# A minibinder for a phage head-tail adapter protein

The target was a phage head-tail adapter protein from Micrococcales, possibly a single domain of it. Its binding site combined a patch of β-strands with two loop regions, one at the N-terminus and one near the far end of the chain.

Target sequence: MLPSLMRQSFTRLRAPLVDDGHDNETQDWSKAQALEISNCLITPGATDEVIANRNGVLIQFTVHAPAGADVQALDRAIYQGVEYEIDGEPERWDTGVLDHTVIYLKKWRG

Starting minibinder, 86 residues: DLDRIYRKIERMARRKSRMGSLARAIMELIDENRDDREWAEGFLREAEEIVERAREAVERAEDGERLREMIRFFELIIEYLRALLQ

Here is the predicted structure of the unmutated complex.
Amino acid sequence: MLPSLMRQSFTRLRAPLVDDGHDNETQDWSKAQALEISNCLITPGATDEVIANRNGVLIQFTVHAPAGADVQALDRAIYQGVEYEIDGEPERWDTGVLDHTVIYLKKWRG
Amino acid sequence: DLDRIYRKIERMARRKSRMGSLARAIMELIDENRDDREWAEGFLREAEEIVERAREAVERAEDGERLREMIRFFELIIEYLRALLQ
């Protein structure tokens, strides 16, 4: 898909889930594992429609990743040395043409 | 001319296009790279391939509306890039 455009990367962080023996699973961020997600197109912000549908959450970057990118809503991302949370479930576009994954990166809002 | 084609693409990307944020991202890359002939030639070939594949896929689609929007968008991109490379 569009190799002349898809030339960026970010690091996906995933914390393993740890069972505390009380029917709870929690993320252990001290054991987070990194995976480089390559061949992305990453742009600042998001469209007005996306922002409106997310109740005004400030999206710092929109990532267009390869189809099937190993990213989940509970993961975090490092891009340009800064850590971000992922907003919502990654959007999987599977029309058969130009298939890709859309991921929205957000920062803490105090 | 180039400005008129660019404005058509911009309007299409700003409408509630099914192409969503990808169209906006493509516009930003055009803005950054339009003076790079090698980039424009590469993207033109890729856009032509996308349209060809999308036209084949729409014939088999139960609901091809997203594919048709993709075709319209990339046809404008192709027109823009061809004009740019003249």

At the outset, binder helix 2 lay across target strand residues Leu41, Thr43 and His64. Helix 3 met the target's N-terminal segment, Leu2 to Leu5, and joined helix 4 in covering the target loop from Trp93 to Leu98.

All structures were predicted, and every outcome came from comparing computed interfaces, not from measurement. Each variant was made from the best design so far, the incumbent, and judged against it.

## R24Y and E46M

With R24Y and E46M, the modelled interface deteriorated, and the starting design remained the incumbent. Binder Arg24 had hydrogen-bonded to the backbone of target Pro44 and Gly45, whereas tyrosine simply rested against target Thr43. Binder Glu46 had bonded to both the backbone and side chain of target Ser4, whereas methionine lay against target Met1 and Leu2. Trading hydrogen bonds for packing may have been costly at either position.

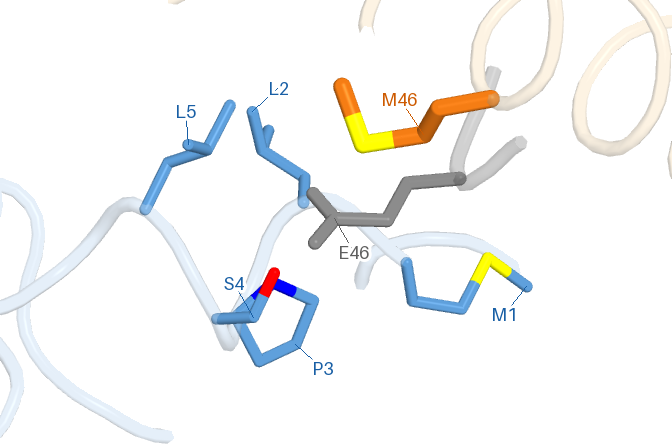
E46M beside target Met1 to Leu5, with the old side chain in gray, the new one in orange and target residues in blue. The close-ups each come from a single predicted structure, whose polar contacts are dashed; only those that persist from model to model count as bonds in the text.

## L22K and A25S

The variant carrying L22K and A25S scored far below the incumbent. In helix 2, binder Leu22 had contacted target His64 and Leu98, and binder Ala25 had sat against target Leu41 and Thr43. Neither replacement could be placed reliably. Added polarity on this largely nonpolar face was a plausible cause, although the two effects could not be separated.

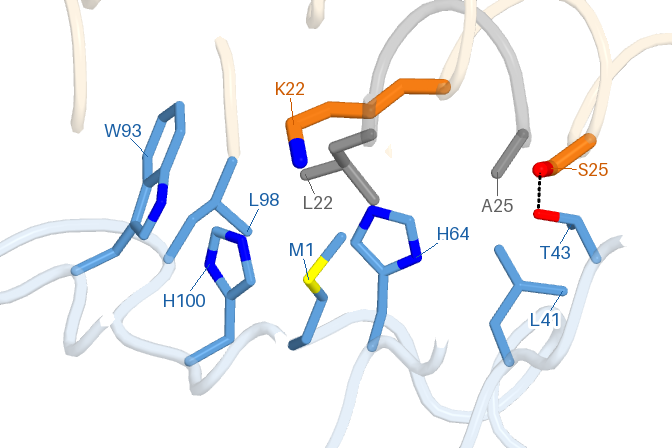
L22K and A25S among target residues including Leu41, Thr43, His64 and Leu98.

## M70K

M70K alone was predicted to impair binding severely. Binder Met70, in helix 4, had nestled against target Val97 and Leu98, and the lysine variant yielded no dependable bound arrangement. Lysine resembles methionine in length and flexibility, so the likely difficulty was its charge, which is expensive to withdraw from water beside aliphatic side chains.

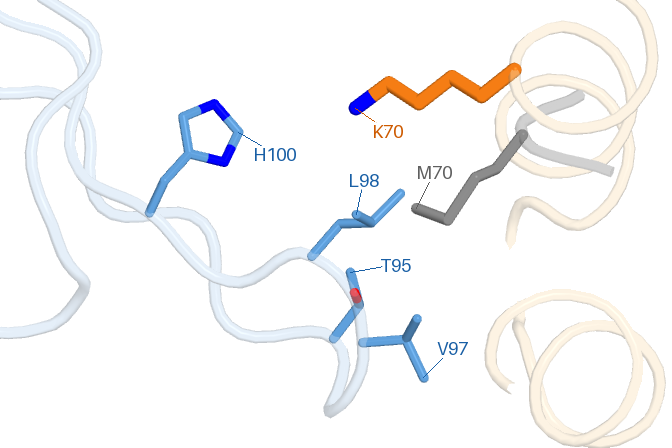
M70K with target Thr95, Val97, Leu98 and His100.

## E28Y

Predicted affinity increased with E28Y, and this variant became the incumbent. Binder Glu28, in helix 2, had only grazed target Thr43 and Pro44, but tyrosine packed against both. Binder Arg24 also gained contact with target Gly45. An aromatic ring offers a broad face to a proline ring and a threonine methyl group, which probably suited this patch better than a carboxylate did.

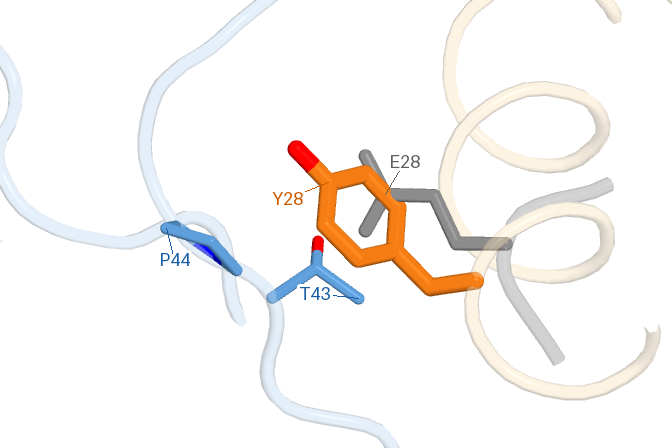
E28Y beside target Thr43 and Pro44.

## L22V

L22V scored below the new incumbent. Binder Leu22 had leaned on target His64, while valine made only marginal contact with target His64, Leu98 and His100. Valine is also hydrophobic, but it is shorter and less favorable in a helix, suggesting that shape and reach mattered here.

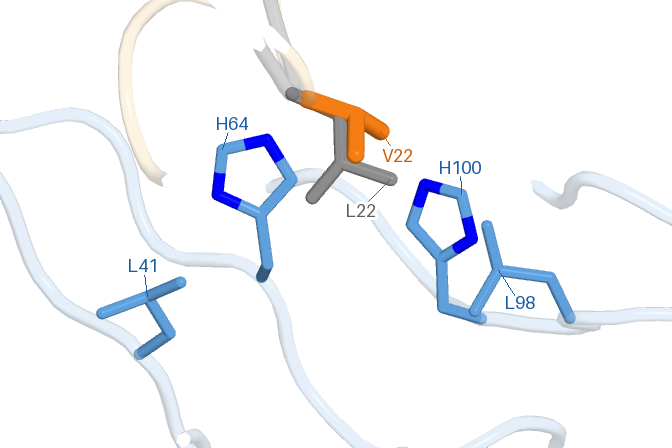
L22V with target Leu41, His64, Leu98 and His100.

## R18K and S21T

Together, R18K and S21T left predicted binding about the same and were not retained. At binder position 18, lysine preserved the contact that arginine had made with target Trp93. Binder Ser21 had hydrogen-bonded to target His64, whereas threonine merely brushed that residue and its neighbors. The hydrogen bond therefore appeared dispensable in this setting.

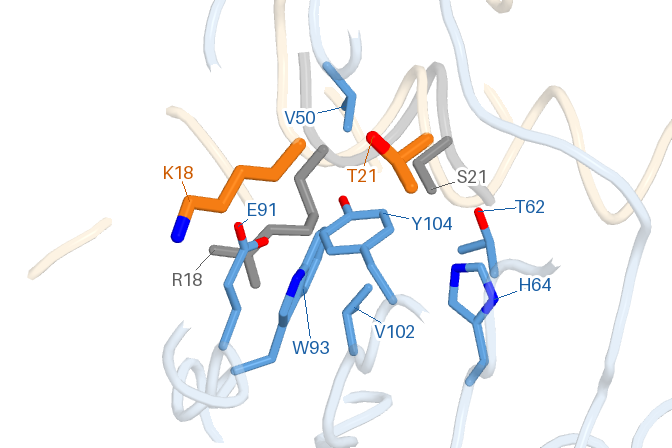
R18K and S21T with target residues including Thr62, His64, Trp93 and Tyr104.

## Y28D and R66N

The modelled interface deteriorated when Y28D was combined with R66N. Aspartate gave up the packing of binder Tyr28 against target Thr43 and Pro44, and binder Arg24 lost its hydrogen bond to the latter's backbone. In helix 4, binder Arg66 had formed a salt bridge with target Asp94 and touched target Thr95, which asparagine scarcely reached. Both shorter side chains withdrew from the target, and either could have been responsible.

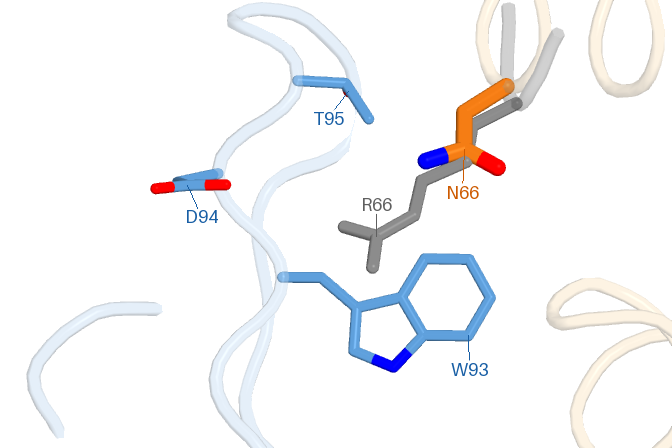
R66N beside target Trp93, Asp94 and Thr95.

## I50K and R53Y

Predicted affinity decreased with the helix 3 substitutions I50K and R53Y. Binder Ile50 had covered target Val97 and Leu98. Lysine kept the Leu98 contact but left Val97, touching target Leu2 and hydrogen-bonding to the backbone of target Met1. Binder Tyr53 met target Val97 as arginine had. The new hydrogen bond may not have repaid the cost of placing a charge among nonpolar residues, though I50K was not tested alone.

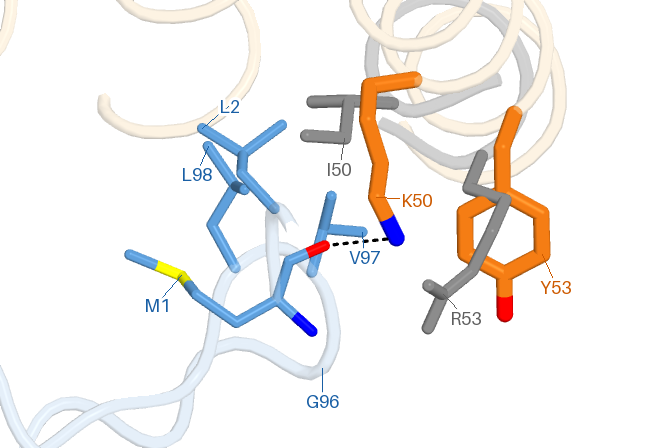
I50K and R53Y with target Met1, Leu2, Gly96, Val97 and Leu98.

## A57K

A57K scored about level with the incumbent and was not carried forward. Binder Ala57, in helix 3, had been just within reach of target Val97, and lysine extended along target Gly96 and Val97. Elsewhere, binder Arg24 lost contact with target Gly45, and binder Phe74 with target Leu2. Gains and losses may have cancelled.

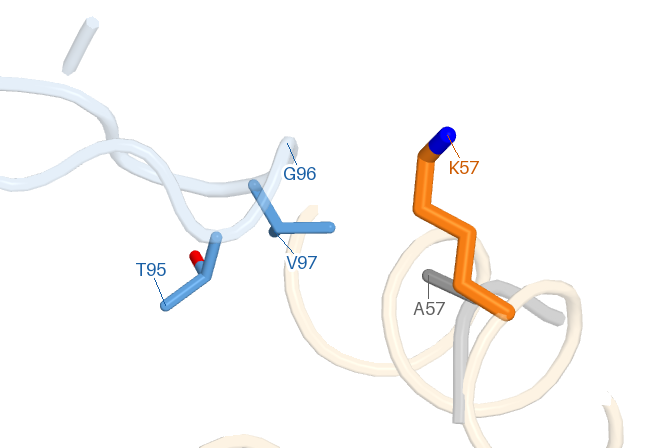
A57K beside target Thr95, Gly96 and Val97.

## S17Y and E46S

The pairing of S17Y with E46S was predicted to impair binding. Binder position 17, in a loop, made no persistent target contact as either residue. Binder Ser46 lost the glutamate's hydrogen bonds to target Ser4 and most of its packing along the N-terminal segment. This pointed to position 46 as the likelier cause, with serine apparently too short to serve despite being polar.

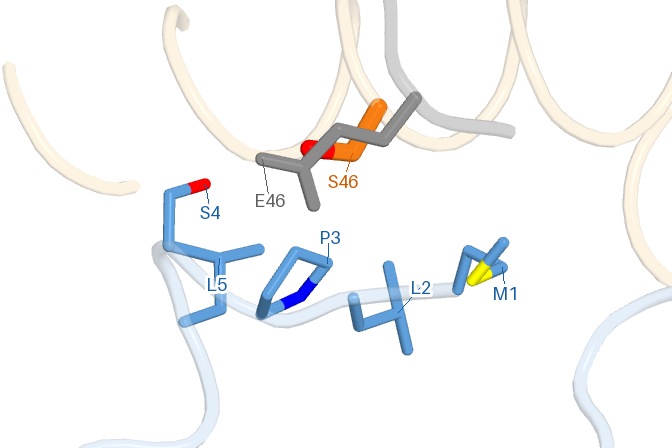
E46S with target Met1 to Leu5.

## F43R and E46Y

With F43R and E46Y, the modelled interface deteriorated sharply. Binder Phe43 had contacted target Leu2 and Leu5. Arginine kept the Leu5 contact and hydrogen-bonded to target Ser4, while binder Tyr46 lay against target Leu2 and Pro3 without the glutamate's hydrogen bonds. Binder Ala25, Ile26 and Phe74 also lost contacts, suggesting a wider disturbance of nonpolar packing.

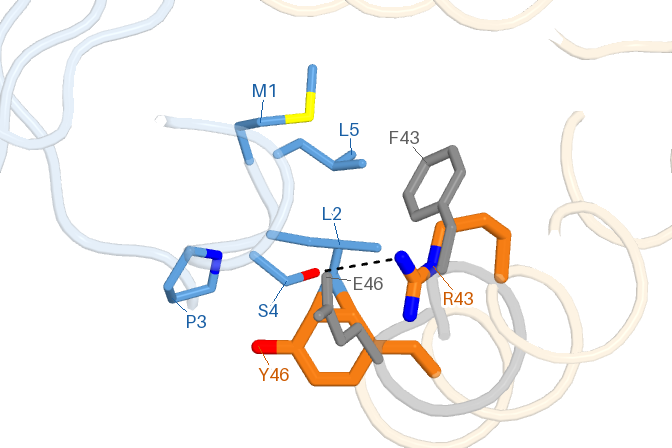
F43R and E46Y with target Met1 to Leu5.

## S21T and R66L

The combination of S21T and R66L was predicted to improve binding, and both joined E28Y in the incumbent. Binder Leu66 gave up the salt bridge to target Asp94 but packed against target Trp93 as well as Thr95, and binder Leu22 also gained contact with that tryptophan. Binder Thr21 lacked the serine's hydrogen bond to target His64, and binder Arg24 lost its hold on target Pro44 to Ala46.

Nonpolar packing around the indole ring was a reasonable explanation. The earlier neutral result for S21T alongside R18K fitted that reading, but neither substitution was isolated.

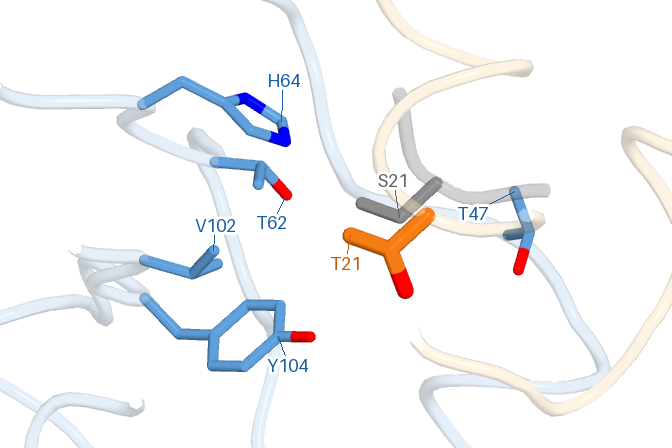
S21T with target Thr47, Thr62, His64, Val102 and Tyr104.

## K16Y and L67S

A variant bearing K16Y and L67S scored below the updated incumbent. Binder Tyr16 touched target Glu49, as lysine had. Binder Leu67 had rested on target Thr95 and Val97, but serine made no lasting contact. Binder Arg18, Leu22 and Leu66 all parted from target Trp93, and new hydrogen bonds to target His64 evidently did not compensate. A looser grip on the target loop was the probable cause.

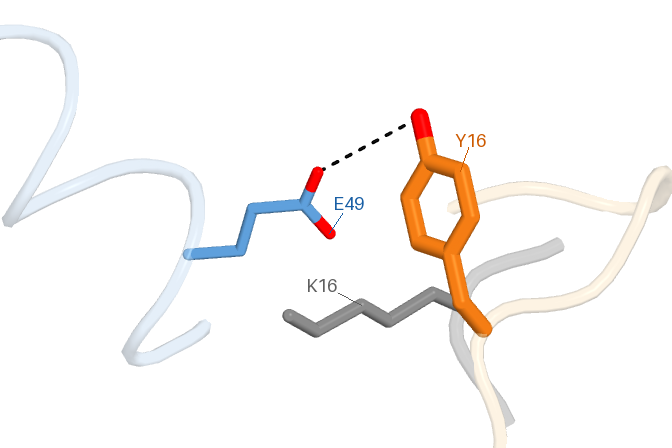
K16Y beside target Glu49, with the old binder laid onto the new pose.

## D63H

Predicted affinity was essentially unchanged by D63H, so the incumbent stood. Binder Asp63, in a loop, had no stable partner on the target. Histidine hydrogen-bonded to target Asp94 and packed against it and Thr95, while binder Phe43 lost contact with target Leu2. As with A57K, extra contact at the margin brought no clear benefit.

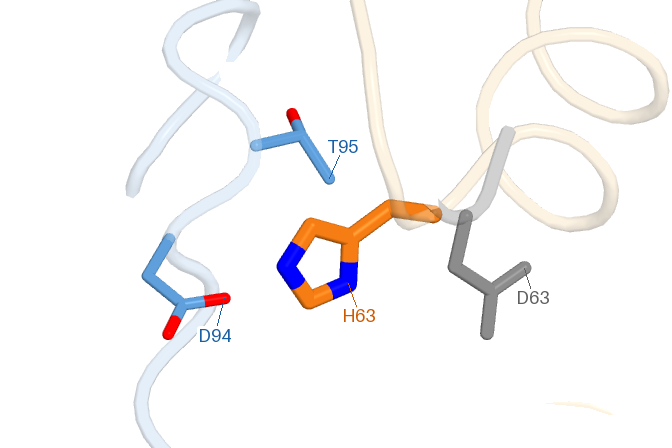
D63H beside target Asp94 and Thr95.

## L22F and E46F

Introducing L22F and E46F decreased predicted affinity. Binder Phe22 kept the contact with target Trp93 but exchanged target His64 for Leu98 and His100. Binder Phe46 met target Leu98 instead of the N-terminal segment, and binder Trp39 lost its contacts with target Ser4 and Leu5. Release of that segment may have outweighed anything the larger rings supplied.

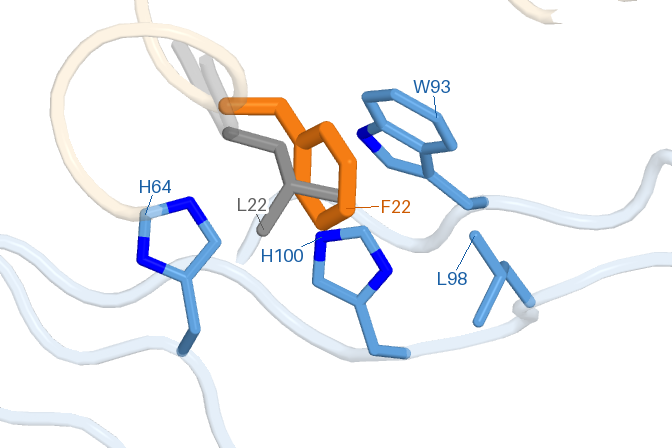
L22F with target His64, Trp93, Leu98 and His100.

## Y28E and L67M

Y28E with L67M scored below the incumbent and was set aside. Restoring glutamate at binder position 28 preserved contact with target Thr43 but not Pro44, and binder Met67 reached target Val97 but not Thr95. Binder Leu22 and Met70 also lost contact with target Trp93. The result agreed with the earlier preference for tyrosine, although L67M may have contributed.

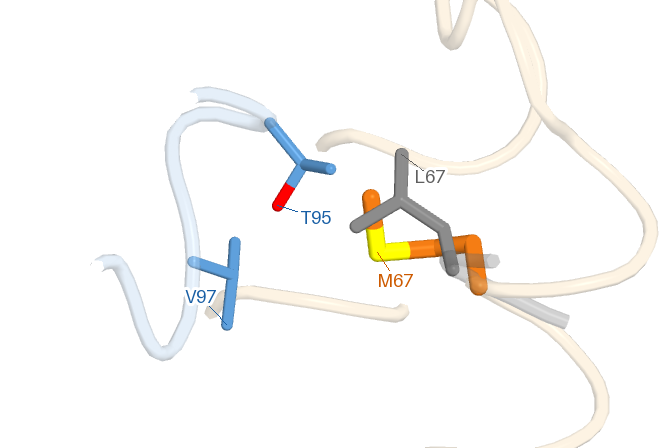
L67M beside target Thr95 and Val97.

## The final design

The best design carried S21T, E28Y and R66L. It scored far above the starting design, and its interface was predicted with confidence.

Final sequence: DLDRIYRKIERMARRKSRMGTLARAIMYLIDENRDDREWAEGFLREAEEIVERAREAVERAEDGELLREMIRFFELIIEYLRALLQ

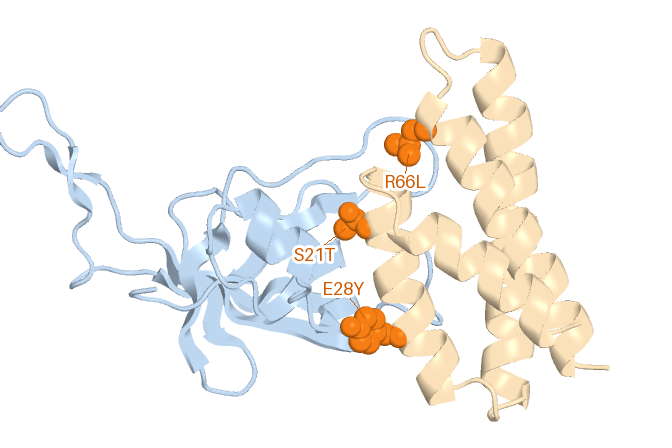
The whole final complex, with the target in pale blue, the binder in pale orange and the side chains changed by S21T, E28Y and R66L as orange spheres.

## What the predictions favored

Against the target loop from Trp93 to Leu98, the predictions favored a nonpolar surface, supplied by binder Ile50, Leu66, Leu67, Met70 and Phe74. On the target strands, they favored binder Leu22 against target His64, binder Ala25 and Leu29 against target Leu41, and binder Tyr28 over target Thr43 and Pro44. Single substitutions supported Leu22, Tyr28 and Met70, while the other preferences rested on paired changes or contacts alone.

At the target's N-terminus, the favored arrangement had binder Glu46 hydrogen-bonded to target Ser4, with the aromatic binder residues Trp39 and Phe43 against the neighboring leucines. Every variant that replaced Glu46 scored lower, although each carried a second substitution.

The predictions argued against putting charge into the nonpolar face, shortening side chains that already reached the target, and exchanging binder Glu46 for hydrophobic bulk. Added contacts at binder positions 57 and 63 made little difference, whereas both advances in predicted affinity came with new packing on target rings, those of Pro44 and Trp93.